# Editing a minibinder against the co-chaperone EscE/YscE/SsaE

The binder covered a helical surface of its target, an EscE/YscE/SsaE family type III secretion system needle protein co-chaperone, where a strip of largely hydrophobic side chains ran among charged ones. The 78-residue minibinder laid two helices along this strip.

Target sequence: MPQSPRELLEEELKSVVRDIQAIEDQIANDPPDTTGELLRMREIQRTYRGIAASIKQAIALEDSRSIA

Starting binder: MSELEEVIAKSVEELSKMLEEAREKLQEVAEKFDEGETEEAFEKLGETIDDLFEAEDLAQIVAFQYLYLIEERKKEGR

The two are predicted to dock like this:
């Protein structure tokens, strides 16, 4: 049975949050050797946070419809 | 399922696929750094960043699709 779009969004949100945390842990525990690499890892984190924000917005809109 | 709901489902599936492929590329980046292939690692990282920008755009489109769906349901009194 295919998952609903909301179920997929929640699964992807969890995965994205996990990816953000993994990058933060990598930087904290084994920082990159160069400023260039660090900046690129931070840019990936920023992009993932943007994706998470959009997913959260979509879920919140679905929840608002259900409540109203 | 309405046509809009099917479009949203397809967009979410595509987003999921894009994020999985990006994760695979990030693993390749880590491997290249471990192997001392720093220039190749940076090139792959740049490709991954570009792909994630596209995924971010799609995620925003999904949010807009939900907003449109909510507005359509309000017209139907739901």
């Amino acid at each position: 049975m295919p998952q609903s779009p909301r179920e997929l969004l929640e699964e992807e949100l969890k995965s994205v949050v996990r990816d953000i945390q993994a990058i933060e842990d990598q930087i904290a525990n084994d920082p990159p050797d160069t400023t260039g690499e660090l900046l690129r890892m931070r840019e990936i984190q920023r992009t993932y946070r943007g994706i998470a924000a959009s997913i959260k917005q979509a879920i919140a809109l679905e929840d608002s419809r259900s409540i109203a | 399922m309405s046509e809009l709901e099917e479009v949203i489902a397809k967009s979410v599936e595509e987003l999921s696929k894009m994020l999985e492929e990006a994760r695979e590329k990030l693993q390749e980046v880590a491997e290249k750094f471990d192997e001392g292939e720093t220039e190749e690692a940076f090139e792959k990282l740049g490709e991954t960043i570009d792909d994630l920008f596209e995924a971010e755009d799609l995620a925003q489109i999904v949010a807009f699709q939900y907003l449109y769906l909510i507005e359509e349901r309000k017209k139907e009194g739901r």

All structures and binding outcomes here were computed, not measured. Each mutant was made from, and compared with, the working design, meaning the best sequence up to that point.

## F53→I

It would seem that F53→I left predicted affinity about where it was. On binder helix 2, phenylalanine had rested against target E43, whereas isoleucine only grazed target T47. The ring's contact apparently contributed little. The edit was not kept.

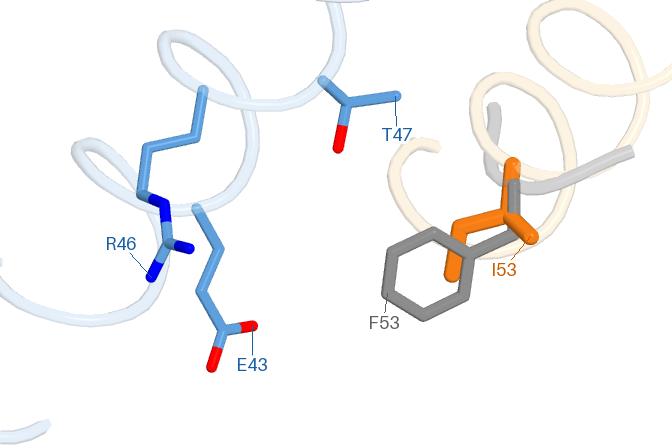
F53→I, with the old side chain gray, the new one orange, and target E43, R46 and T47 blue. Dashes in these pictures mark polar contacts in a single prediction; a bond that most other predictions lack is treated as absent in the text.

## L15→I/I70→K

The L15→I/I70→K mutant was predicted to be a far worse binder than the working design. L15 on helix 1 had contacted target I55, and I70 on helix 2 had met target L61 and R65. The mutant could not be placed reliably, so its contacts offered no explanation. Both edits were discarded.

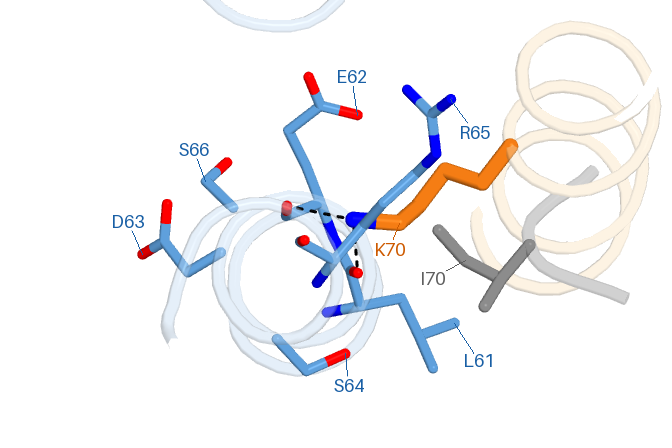
I70→K with target L61, E62, D63, S64, R65 and S66.

## A55→Y/E56→V

In modelled binding, A55→Y/E56→V underperformed the working design and was dropped. Position 55 on helix 2 only brushed target I51 with either residue. Binder E56 had lain against target T47 and I51, but valine met target E12 and V16 in a different binding orientation. Either edit could have caused the shift.

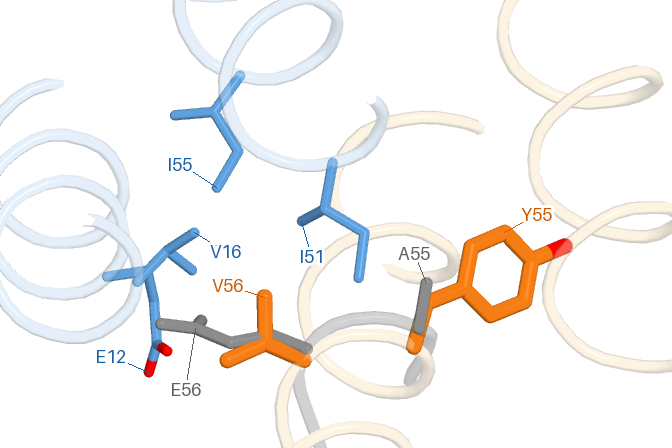
A55→Y/E56→V, with the old binder overlaid on the new pose, beside target E12, V16, I51 and I55.

## A59→Y

Against the working design, A59→Y lost on predicted affinity. Alanine on helix 2 had touched target I51, and tyrosine also reached target L9 and I55. Elsewhere, binder Y66 gained target P5 and a hydrogen bond to E62, but packing was lost at target E12, Y48 and L61. The bulky ring probably disturbed the wider fit, and alanine stayed.

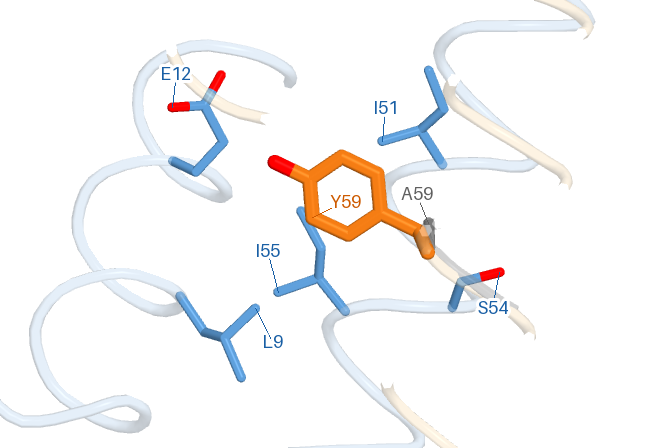
A59→Y among target L9, E12, I51, S54 and I55.

## L58→V/Y66→S

With L58→V/Y66→S, the computed grip on the target loosened. Position 58 on helix 2 made no lasting target contact in either form. Binder Y66 had spanned target L9, A58, L61 and E62, while serine reached only L61. The effects of the two edits could not be separated, and neither was retained.

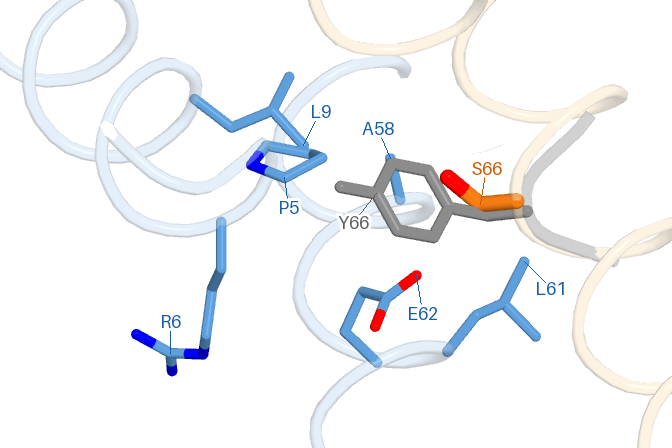
Y66→S with target P5, R6, L9, A58, L61 and E62.

## A63→L

Following A63→L, the complex showed greatly improved predicted binding. Alanine on helix 2 had contacted only target Q57, and leucine added target A58. On helix 1, L19 gained packing against target V16, and R23 against target S15. The longer nonpolar side chain plausibly filled space that alanine had left open. This mutant became the working design.

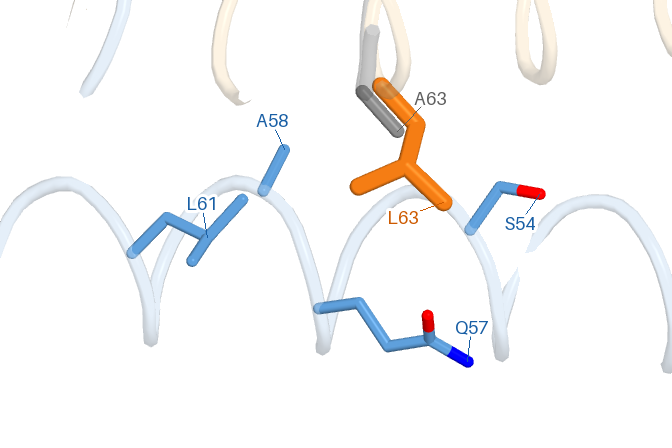
A63→L beside target S54, Q57, A58 and L61.

## L63→F

L63→F appeared to lower predicted affinity. Phenylalanine kept target Q57 but traded A58 for L61, and binder helix 1 lost packing against target S15, V16 and D19. A rigid, flat ring seemed to suit the space less well than leucine, which remained in place.

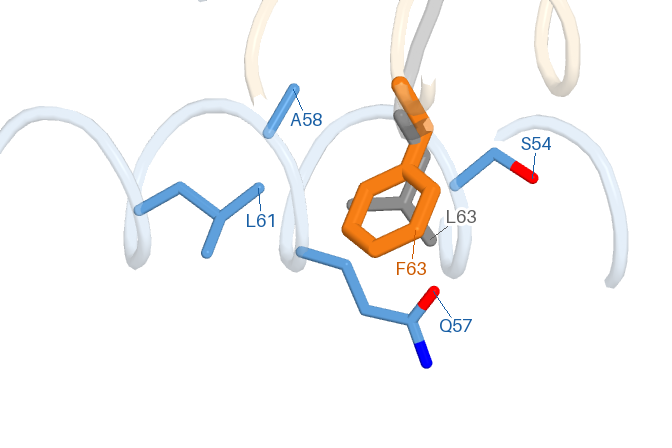
L63→F beside target S54, Q57, A58 and L61.

## F33→Y/L52→R

The F33→Y/L52→R mutant was modelled as a much poorer binder and was rejected. F33 on helix 1 had met target E37, while L52 on helix 2 had nestled among target I44, T47 and Y48. No dependable structure emerged for the new complex. Burying arginine's charge in that largely nonpolar patch could have been costly, although neither edit was tested alone.

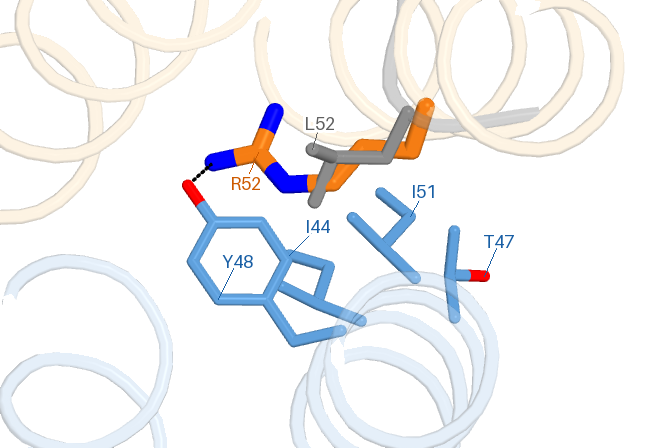
L52→R with target I44, T47, Y48 and I51.

## E56→F

Predicted binding of E56→F fell short of the working design. Glutamate had covered target T47 and I51, whereas phenylalanine covered G50 and I51. Binder R23, F53 and A59 each lost packing, suggesting that the ring unsettled the surrounding fit. Glutamate was retained.

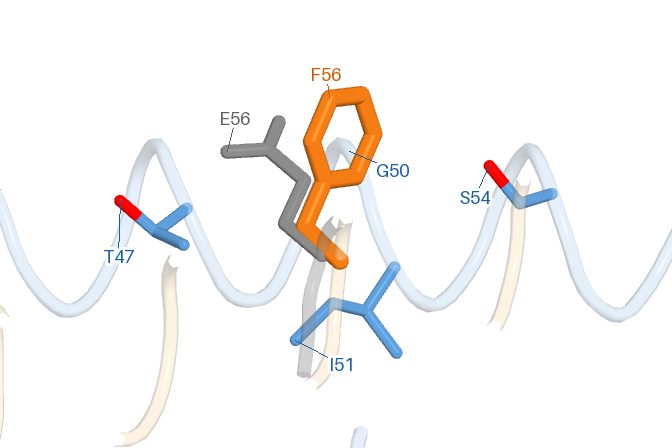
E56→F near target T47, G50, I51 and S54.

## I49→V/I70→F

Against the working design, I49→V/I70→F won on predicted affinity. Both helix 2 positions kept their partners: target R40, E43 and I44 for position 49, and target L61 for position 70. Binder L45 newly reached target I44, perhaps reflecting closer seating of the helix. Neither edit could be credited alone, and both entered the working design.

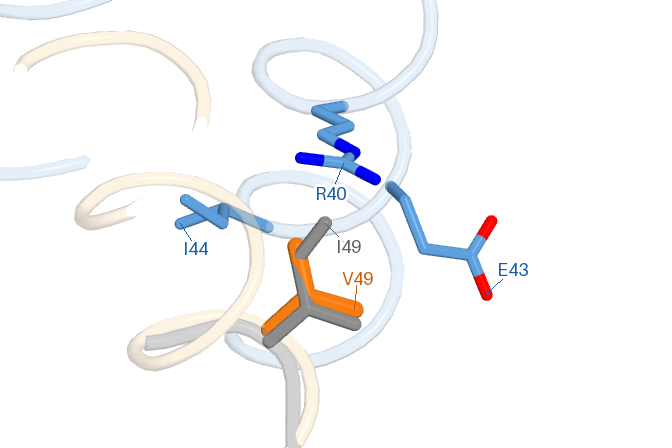
I49→V against target R40, E43 and I44.

## L19→N

With L19→N, the modelled grip loosened sharply. Leucine on helix 1 had bridged target E12, V16 and I51. Asparagine kept only E12, to which it hydrogen-bonded, and binder R23 switched its salt bridge from target E12 to D19. The new polar bonds apparently could not repay the lost hydrophobic packing, and leucine stayed.

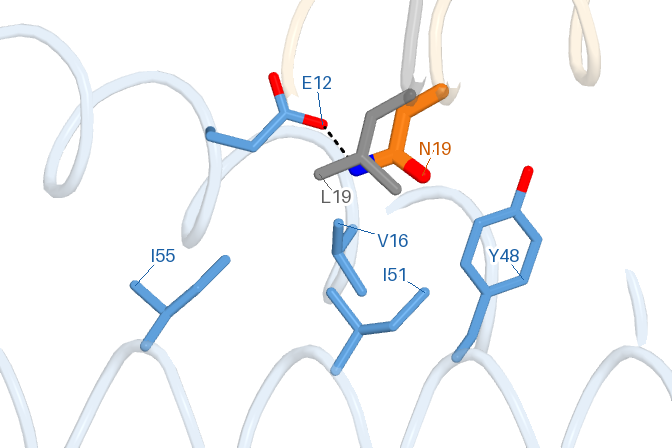
L19→N among target E12, V16, Y48, I51 and I55.

## Y66→S

Following Y66→S alone, predicted binding was essentially unchanged. Serine kept only target A58 among tyrosine's partners, while binder F70 gained target S64. The tyrosine thus seemed dispensable here. Because the working design had changed since L58→V/Y66→S, this did not pin the earlier loss on L58→V. The edit was not adopted.

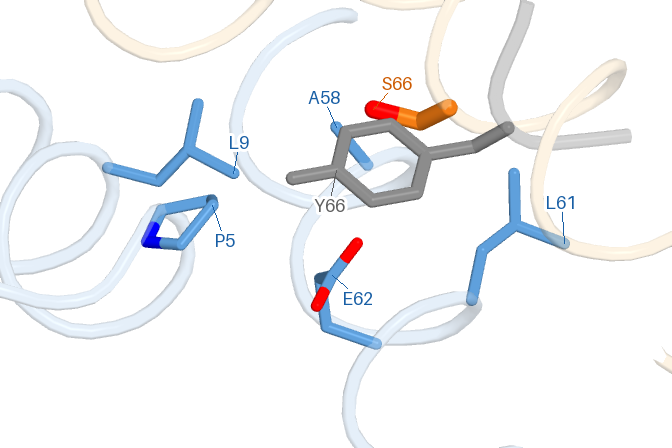
Y66→S with target P5, L9, A58, L61 and E62.

## F53→S/E56→T

It would seem that F53→S/E56→T left computed affinity lower. The original side chains had rested on target E43, T47 and I51, but their shorter replacements merely skimmed the surface, and binder L45 lost target I44. Thinner packing along the middle of helix 2 was a plausible cause. The pair was set aside.

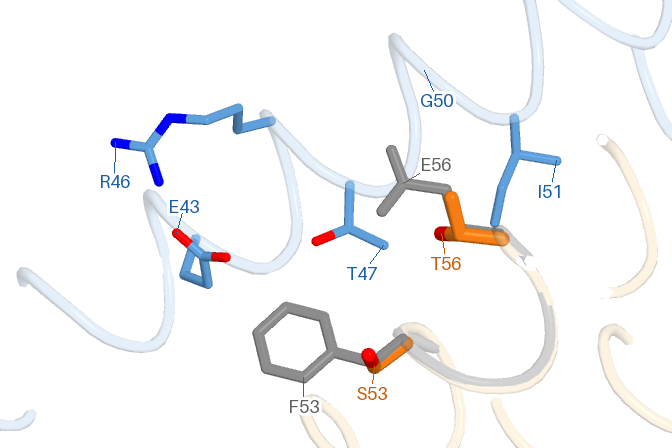
F53→S/E56→T near target E43, R46, T47, G50 and I51.

## A59→S

The A59→S mutant was predicted to bind about as well as the working design, which stayed unchanged. Serine preserved alanine's contact with target I51, and binder L63 gained target S54. Taken with A59→Y, this suggested that small size mattered more here than strict hydrophobicity.

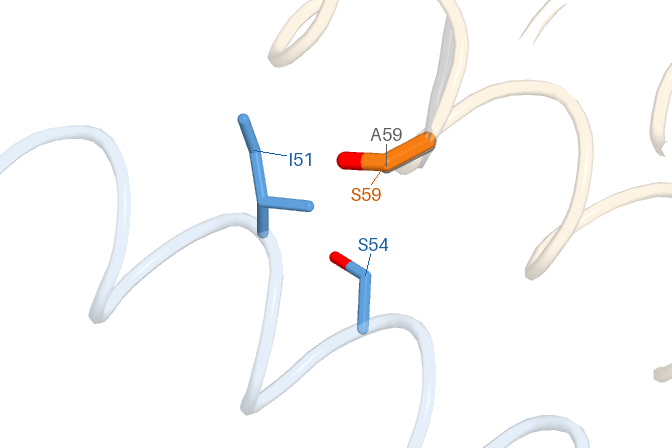
A59→S beside target I51 and S54.

## V12→L/V49→Y

In computed binding, V12→L/V49→Y trailed the working design by a wide margin. On helix 1, leucine kept target P5 and L9 but lost L8. Tyrosine kept the partners of V49, yet binder F42 lost its backbone hydrogen bond to target R40, and binder L15 left target I55. Extra bulk at either site may have pried the surfaces apart. Neither edit was kept.

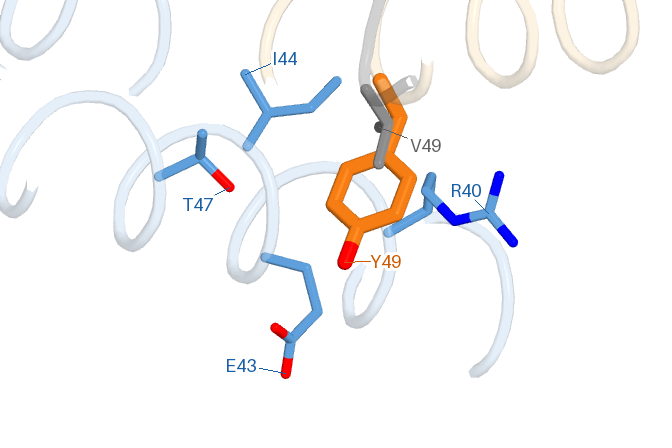
V49→Y against target R40, E43, I44 and T47.

## L19→I/E71→R

The L19→I/E71→R mutant lost heavily on predicted affinity and was discarded. Isoleucine retained target E12 and V16 but, like asparagine, missed I51. Position 71 on helix 2 had no persistent target contact before or after. Side-chain shape at position 19 was therefore a reasonable suspect, though the charge reversal could not be excluded.

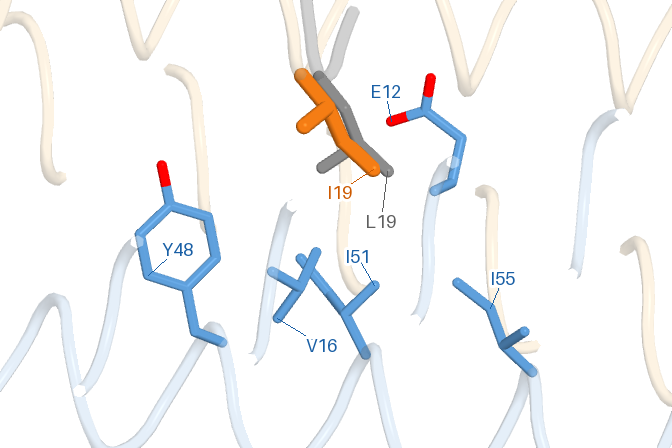
L19→I among target E12, V16, Y48, I51 and I55.

## F53→N

With F53→N, the predicted grip neither tightened nor loosened appreciably. Packing against target E43 gave way to a hydrogen bond with target T47, and binder L63 gained target S54. As with F53→I, the position appeared tolerant. The working design was left as it stood.

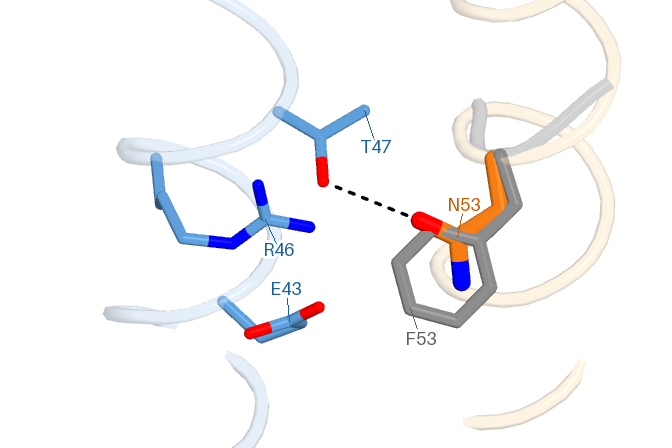
F53→N near target E43, R46 and T47.

## The final design and what the target wants

The best design carried A63→L/I49→V/I70→F and was predicted to bind far better than the starting sequence.

Final binder: MSELEEVIAKSVEELSKMLEEAREKLQEVAEKFDEGETEEAFEKLGETVDDLFEAEDLAQIVLFQYLYLFEERKKEGR

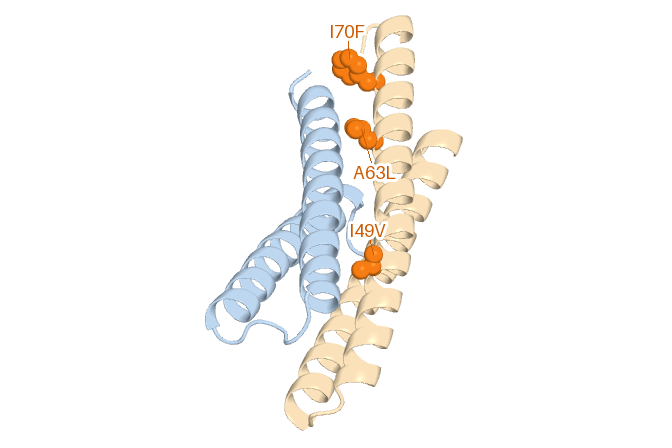
The final complex, with the target pale blue, the binder pale orange, and side chains changed from the start as orange spheres.

The predictions favored close-fitting nonpolar side chains along the target's hydrophobic strip. The clearest cases were leucine at binder position 19, spanning target V16 and I51, and leucine at 63, beside target Q57, where it surpassed both alanine and phenylalanine. Valine at 49 and phenylalanine at 70 were favored as a pair. Binder V12, L15 and L52 also supplied hydrophobic packing, although they were changed only in double mutants. At the polar edge, binder S16 and R23 bonded to target E12, but neither was varied.

The predictions also favored a small residue at binder position 59 and glutamate over the alternatives tried at 56. Position 53 tolerated isoleucine or asparagine, and 66 tolerated serine in the final background. They argued against aromatic rings at 56, 59 and 63, asparagine at 19, and shortening 53 and 56 together. Less certainly, because these came in paired edits, they argued against isoleucine at 19, tyrosine at 49 and a charge at 52.